This page follows a nanobody designed against protein-L-isoaspartate O-methyltransferase from Mariprofundus sp. EBB-1, an enzyme that helps repair proteins damaged by ageing. The surface it covers is rich in arginine: the target's Arg71, Arg91 and Arg92 lie on or beside strands, and Arg107 and Arg111 sit on a helix. Between them is a greasy patch made of the target's Leu110, Val118, Met119 and Leu120. At one edge, the target's Glu130, Glu131 and Tyr132 form a loop with acidic and aromatic character.

The structures are modelled, and every statement about binding is a prediction drawn from a modelled interface, not a measurement. Residues are numbered sequentially along each chain, not by an antibody scheme.

Target sequence: MVNDQLIAKGIHDERVLATMLSVPRHIFVDAALAARAYHDCALPIGCGQTISQPYMVARMTQLLELQGHERVLEIGTGCGYQTAVLSRMCRRVYSIERIQALHERARQNLRSARHANVMLKCADGLVGWEEYAPFDAIIVTAGGFGSDIWLQQLKPGGFLLFPEGDAGQHRLVRRQKQARGFTEQYFDACTFVPLLEGVHHH

Starting nanobody sequence: QVQLVESGGGLVQSGDSLRLSCTASGRISDFYELGWYRQAPGKRRELVADIDSDGDTDYADSVKGRFTISRDNTKDTVYLQMNSLKPEDTAVYYCNAQSSEDMEGYWGKGTQVTVSS

The two are predicted to dock like this:
């Protein structure tokens, strides 16, 4: 089902496709939305946030070019679905959510789906996670203009992947850290929730 | 709530060995990952070595071949054997434990290692 749609849209990495089959997306959405969980669409998860469509999750995971050994930082845990997919593709996921209610919900979802190699934090995503830096890869699931702090917390040769642009007008960008500075590539047009600073305790 | 207590740090000369120990107040078999980090003055904290619940290890490039992480679940203790120490290994060494249950990390207070030339 989901894999046929993903293959038709150009997802070709066999490990990504296998992971998309194995992660129970319906656990990460409200029970009222469970019947639509496997449609290729974004769904609301509360707090003005969304779970990304399956295609975008698979696409972003594929663009990280994970080999299995990586320590990955995710900015924007949301409901934990992208986190769960990443956790099957790397050694460890460190994921930050600024909204306390989503952070707690993601913890419950990830425990229910038995994802043991995940570390969660409720914090301002713009500052990254210094204590566990540097990371092999960084993925951001909210739109904005990037951060020098994220690049500083990335290992040389690692990828930073984020939707760049103004609200409603994002484009997926992959930066690769060099000895000095970075190179970058542009990919899909997309729409993500905006990246906001600070912590929301409710 | 888990407490971690490091010991075994000290002042040594270049080429010497030290063994660090970290004892947990709970069972270390309950953690997904146990590790050693270090922080030199003015530098960021960096991973030195970790060991997961399957016994798989990972090391920073700067310590590969010189340092060995191990665990003893019966003593709830994780070790870092540090051989062929260099002045650049001078740092505070922190024990870290990552729980799969609460998805939280726990840190010790650190133990100083100073390597003179």

In the starting design, the binder's CDR1 and CDR2 faced the target's Arg71, Arg91 and Arg92. Its CDR3 ran along the helix and the greasy patch, with Met103 in the middle. Framework residues Tyr37, Arg44 and Trp107 reached the acidic loop.

## Trial 1: D50H/D52T/S100N

Two substitutions fell in CDR2 and one in CDR3. The binder's Asp50 had formed salt bridges with the target's Arg71 and Arg91, and Asp52 had formed one with Arg91. Ser100 packed against the target's Ala116.

Together, these substitutions were expected to hurt binding, so the starting design remained the running best. His50 kept a hydrogen bond and packing with Arg91 but no longer engaged Arg71. Thr52 made no steady contact, while Asn100 still packed on Ala116. A likely reason is that histidine, at most weakly charged, is a poorer partner than aspartate for two arginines.

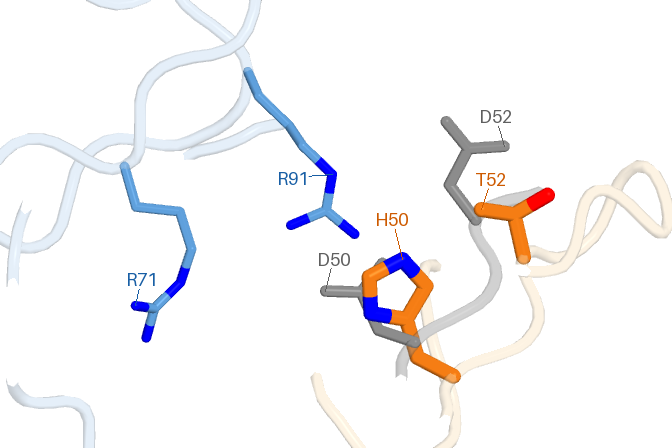
D50H and D52T near the target's Arg71 and Arg91, with the old side chains in gray, the new ones in orange and the target's residues in blue. Each close-up shows one of several predicted models, with close polar atoms joined by dashes; a bond that most other predictions lack is treated as absent in the text.

## Trial 2: E33L/D56S/Q98E

This design changed one residue in each CDR. The binder's Glu33 had a salt bridge with the target's Arg71, and the backbone of Asp56 was hydrogen-bonded to Arg91. Gln98 hydrogen-bonded to the target's Arg92 and Tyr94 and packed on Arg92 and Met119.

The combination was expected to help, and all three substitutions were carried forward in the new running best. Leu33 packed on Arg92, and Ser56 kept its backbone bond to Arg91 while adding a side-chain one. Glu98 held its bond to Tyr94 and gained a salt bridge with Arg92. That new charge pairing, unavailable to a neutral glutamine, may have contributed, but the three changes were not tested apart.

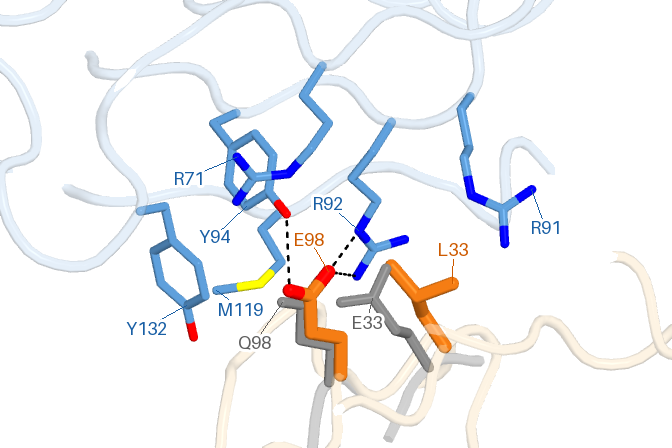
E33L and Q98E beside the target's Arg71, Arg91, Arg92, Tyr94, Met119 and Tyr132.

## Trial 3: Y32N/S99R/G105R

One CDR1 and two CDR3 positions changed. In the running best, the binder's Tyr32 packed on the target's Arg92, Ala116 and Asn117. Ser99 only grazed Val118, and Gly105 lightly touched Met119 and Tyr132.

This design was expected to hurt binding badly, and the running best stayed in place. Asn32 kept only faint contact with Arg92 and Ala116, and Arg99 did little more than graze Met119. Arg105 did gain a salt bridge with the target's Glu131 and packing on Tyr132, but elsewhere the binder's Met103 lost its packing on Leu110. The small, polar asparagine probably could not replace the broad aromatic face of tyrosine.

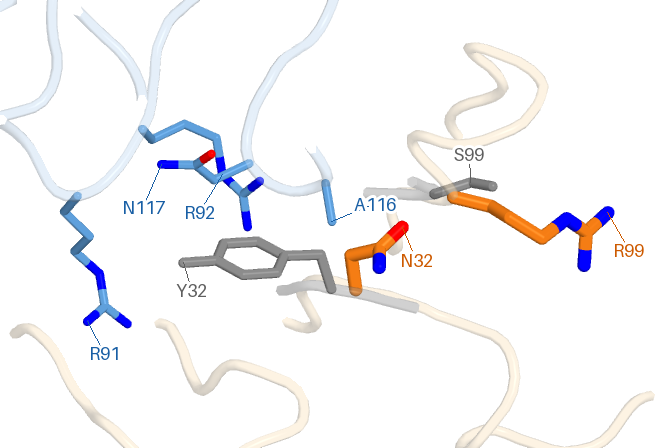
Y32N and S99R near the target's Arg91, Arg92, Ala116 and Asn117.

## Trial 4: S99L/D102Y

Both substitutions were in CDR3. The binder's Ser99 brushed the target's Val118, while Asp102 made a hydrogen bond to Arg107 through its backbone.

The pair was expected to hurt, leaving the running best unchanged. Leu99 found no steady contact, and Tyr102 merely skimmed Arg107 without the backbone bond. Met103 regained packing on Val118, but Ser100 lost Ala116. Replacing an acid with a bulky neutral residue beside an arginine may explain part of the drop.

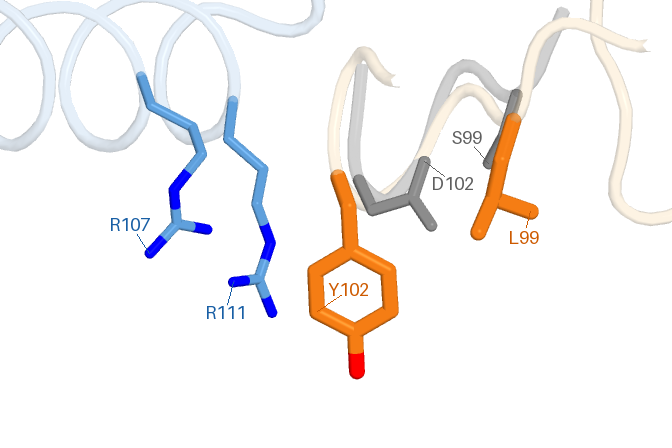
S99L and D102Y near the target's Arg107 and Arg111.

## Trial 5: D58E/E101S/G105Q

This design altered one CDR2 and two CDR3 residues. The binder's Asp58 packed on the target's Arg91, and the backbone of Glu101 was hydrogen-bonded to Arg111. Gly105 had slight contact with Met119 and Tyr132.

Binding was expected to suffer greatly, so nothing was carried forward. The model could not place this variant reliably, which leaves no new contacts to read. One plausible factor is that Ser101 lacks the negative charge that glutamate offers near Arg111.

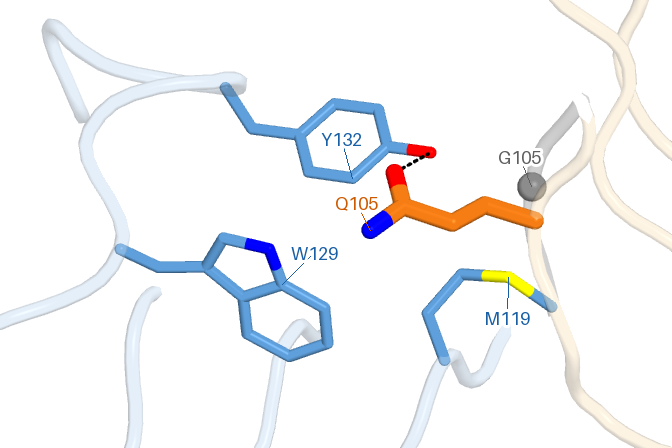
G105Q near the target's Met119, Trp129 and Tyr132.

## Trial 6: D52T/D102E

D52T returned, this time without D50H, alongside a CDR3 substitution. The binder's Asp52 had a salt bridge with the target's Arg91, and the backbone of Asp102 was hydrogen-bonded to Arg107.

The pair was expected to help, and both substitutions joined the running best. Thr52 only grazed Arg91, while Glu102 kept the backbone bond to Arg107. Glutamate also preserved the negative charge facing that arginine, which fits the result, although the contacts alone do not show where the gain came from.

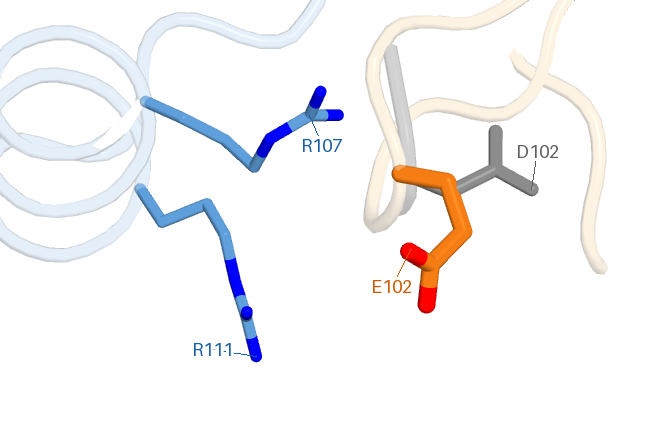
D102E near the target's Arg107 and Arg111.

## Trial 7: L33D/S100L/M103I

Three contact residues changed at once. The binder's Leu33 packed on the target's Arg92, and Ser100 on Ala116. Met103 packed on Arg107, Leu110, Arg111 and Leu120, and also paired with Leu120 backbone to backbone.

The design was expected to hurt binding severely, and the running best stood. No dependable placement emerged, so its contacts cannot be described. Isoleucine, shorter and stiffer than methionine, may have filled the greasy patch less well.

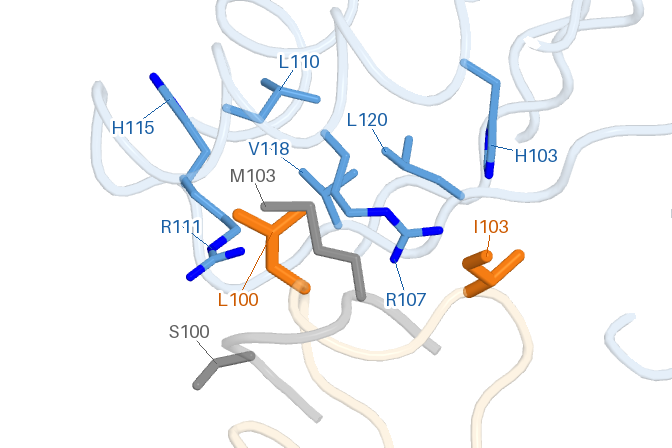
M103I and S100L, with the variant laid onto the earlier design's pose, near the target's His103, Arg107, Leu110, Arg111, His115, Val118 and Leu120.

## Trial 8: D30G/D54G/E104V

The binder's Asp30 in CDR1 and Asp54 in CDR2 had no steady contact with the target. Glu104 in CDR3 formed a salt bridge with the target's Arg107.

This design was expected to neither help nor hurt, and it did not replace the running best. Both glycines remained clear of the target, and Val104 exchanged the salt bridge for a light touch on Met119. That greasy contact may have offset the lost charge pairing.

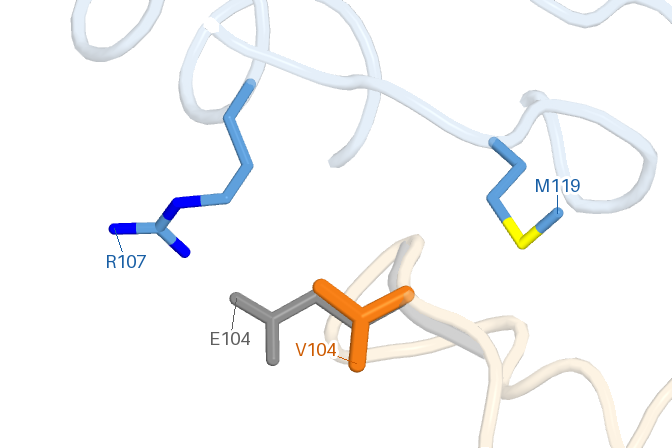
E104V near the target's Arg107 and Met119.

## Trial 9: F31L/S53I/E104V

E104V was tried again with different partners. The binder's Phe31 in CDR1 and Ser53 in CDR2 had no steady contact, while Glu104 still held its salt bridge with the target's Arg107.

This combination was expected to help, and all three substitutions entered the running best. Leu31 and Ile53 also stayed off the target, and Val104 again just met Met119. The contacts do not explain why this set did better than the one in trial 8.

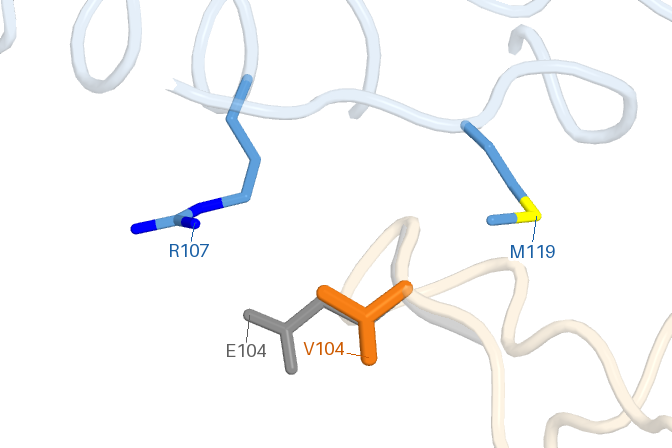
E104V, here alongside F31L and S53I, near the target's Arg107 and Met119.

## Trial 10: S100W/E101Q

Two neighbouring CDR3 residues changed. The binder's Ser100 packed on the target's Ala116, while Glu101 held Arg111 through both a backbone hydrogen bond and a salt bridge.

The pair was expected to hurt, and the running best was kept. Trp100 still packed on Ala116. Gln101 retained the backbone bond but not the salt bridge, and Glu98 lost its packing on Tyr94. The likeliest cost was charge, since neutral glutamine cannot form a salt bridge with Arg111.

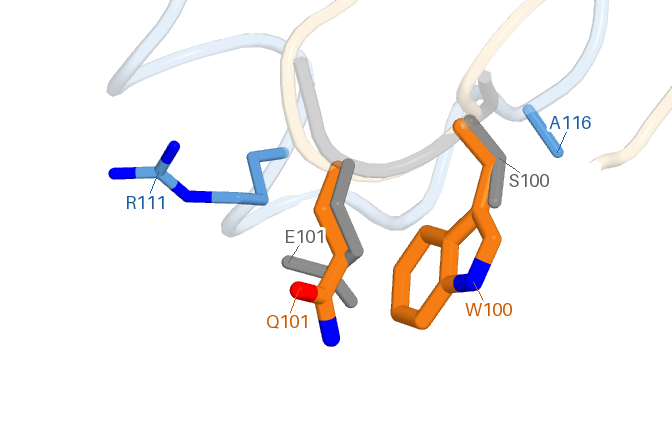
S100W and E101Q near the target's Arg111 and Ala116.

## Trial 11: E102K/G105E

This CDR3 pair replaced Glu102, which lightly touched the target's Arg107, and Gly105, which did the same with Met119 and Tyr132.

It was expected to hurt binding heavily, and neither substitution was kept. Lys102 had no steady contact. Glu105 gained hydrogen bonds to the target's Trp129 and Tyr132, yet Met103 lost its packing on Leu110 and Arg111 and its backbone pairing with Leu120. Repulsion between Lys102 and the arginines may have contributed.

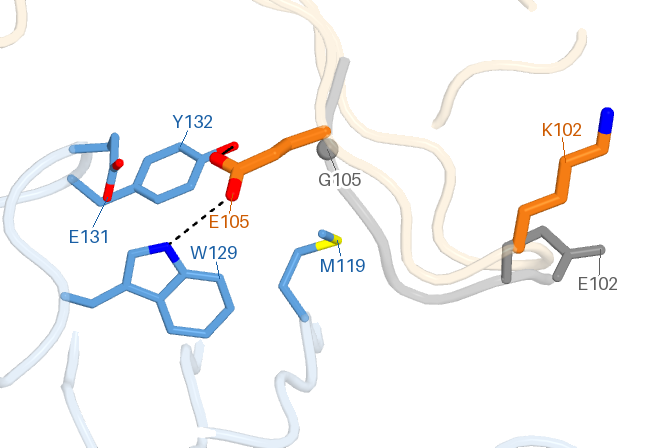
E102K and G105E near the target's Met119, Trp129, Glu131 and Tyr132.

## Trial 12: Y32Q/G105I

The binder's Tyr32 packed on the target's Ala116 and Asn117, and Gly105 again had only slight contact with Met119 and Tyr132.

The outlook for this design was much poorer: it was expected to hurt binding strongly, and the running best remained. The model gave no trustworthy arrangement from which to read contacts. As with asparagine earlier, glutamine has no aromatic ring to cover Ala116 and Asn117.

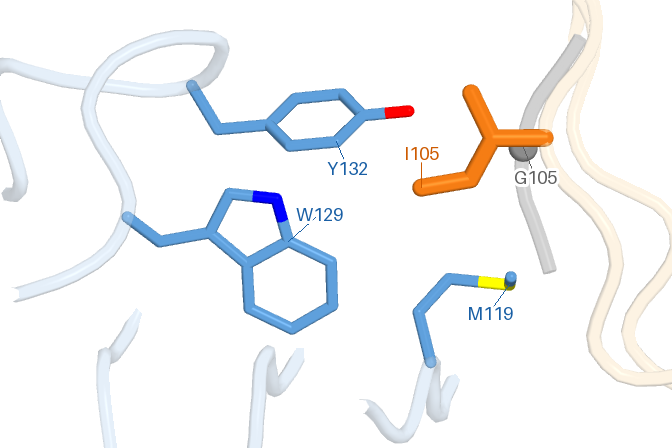
G105I near the target's Met119, Trp129 and Tyr132.

## Trial 13: D58E/E98D/E102A

The binder's Asp58 packed on the target's Arg91, and Glu102 brushed Arg107. Glu98 had a salt bridge with Arg92, a hydrogen bond to Tyr94, and packing on both as well as on Met119.

The trio was expected to hurt, so the running best did not change. Glu58 still packed on Arg91, and Ala102 still grazed Arg107. Asp98 kept the salt bridge with Arg92 but lost Tyr94 altogether, probably because its side chain is shorter.

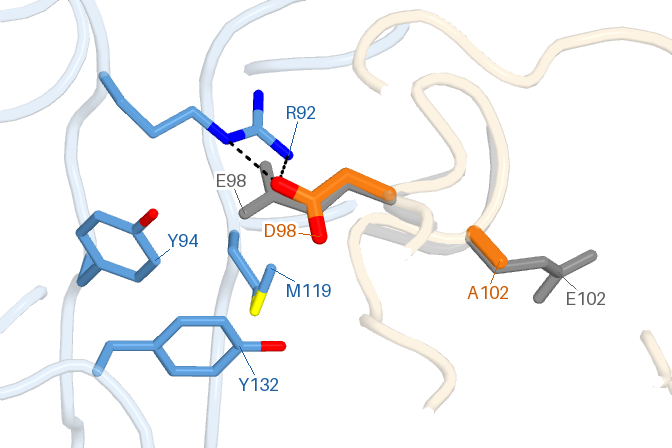
E98D and E102A near the target's Arg92, Tyr94, Met119 and Tyr132.

## Trial 14: I28T/T52D/D58Y

The binder's Ile28 in CDR1 had no steady contact. In CDR2, Thr52 grazed the target's Arg91 and Asp58 packed on it.

No real change in binding was expected, and the running best was retained. Thr28 stayed away from the target, Asp52 touched Arg91 only lightly, and Tyr58 packed on it. An aromatic ring can lie against an arginine, which may be why tyrosine was tolerated there.

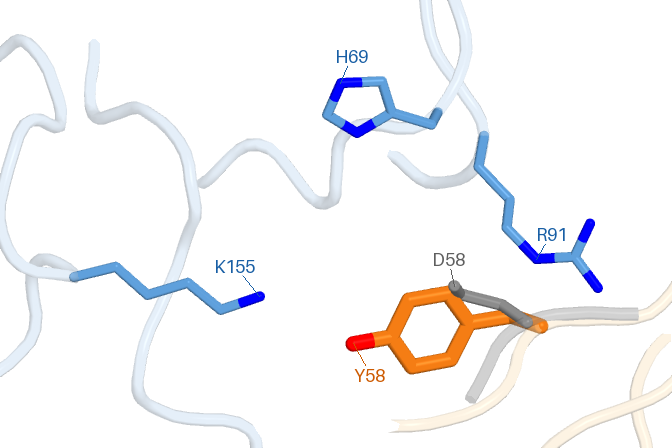
D58Y near the target's His69, Arg91 and Lys155.

## Trial 15: S100L/E101T/G105K

Three CDR3 residues changed together. The binder's Ser100 packed on the target's Ala116, Glu101 held Arg111 by a backbone bond and a salt bridge, and Gly105 lightly met Met119 and Tyr132.

The set was expected to hurt binding very badly, and none of it was adopted. Its modelled placement was too uncertain to yield contacts. Losing the acid that paired with Arg111 is one probable cause.

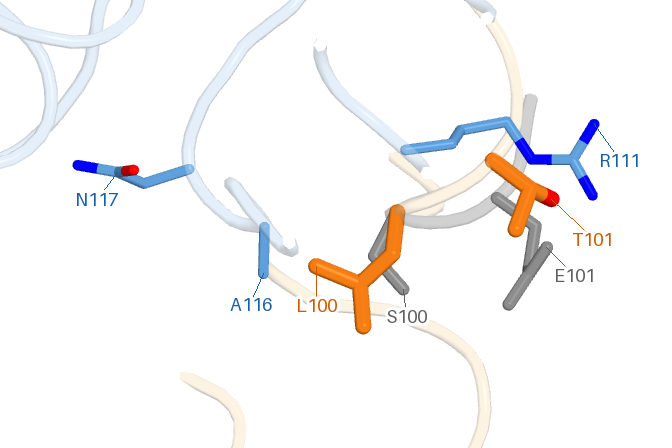
S100L and E101T, with the variant laid onto the earlier design's pose, near the target's Arg111, Ala116 and Asn117.

## The final design

The overall best was the design from trial 9. It carries E33L/D56S/Q98E, D52T/D102E and F31L/S53I/E104V, and is predicted to bind far better than the starting design, with a confidently modelled interface.

Final nanobody sequence: QVQLVESGGGLVQSGDSLRLSCTASGRISDLYLLGWYRQAPGKRRELVADITIDGSTDYADSVKGRFTISRDNTKDTVYLQMNSLKPEDTAVYYCNAESSEEMVGYWGKGTQVTVSS

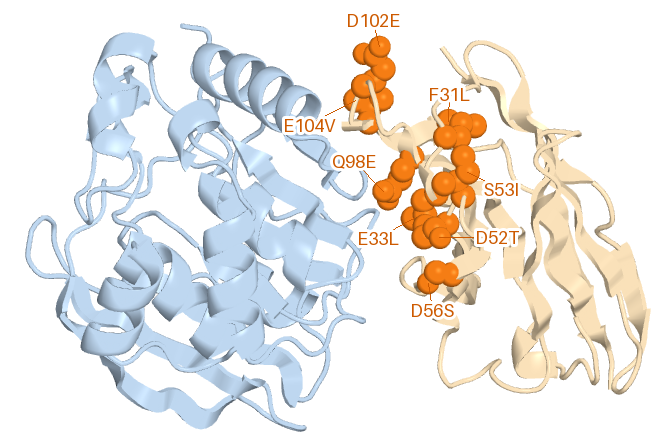
The whole final complex, with the target in pale blue, the binder in pale orange and the side chains that differ from the start shown as orange spheres.

## What this target wants from a binder

The predictions favor acids placed against the target's arginines, but not at every position. Glutamate at 98 looks best, as it reaches both Arg92 and Tyr94; the shorter aspartate came with a loss. Glutamate at 101 pairs with Arg111, and serine, glutamine and threonine all appeared in weaker designs. At 102, glutamate was favored, whereas tyrosine, lysine and alanine were not. Aspartate at 50 faces Arg91, and its one replacement, histidine, came in a losing set. Acid matters less at 52, where threonine and aspartate both served, and at 104, where valine was accepted.

Around these charges, the binder needs well-fitted packing. Met103 belongs in the greasy patch, Tyr32 should keep its aromatic ring over Ala116 and Asn117, and leucine suits position 33 against Arg92. A small serine at 100 seems sufficient, since asparagine, leucine and tryptophan all came with losses. Position 58 tolerated tyrosine as well as aspartate.

Gly105 is best left alone: arginine, glutamine, glutamate, isoleucine and lysine all appeared in designs expected to be much worse. Most of these lessons carry some doubt, because the substitutions were always tested in groups.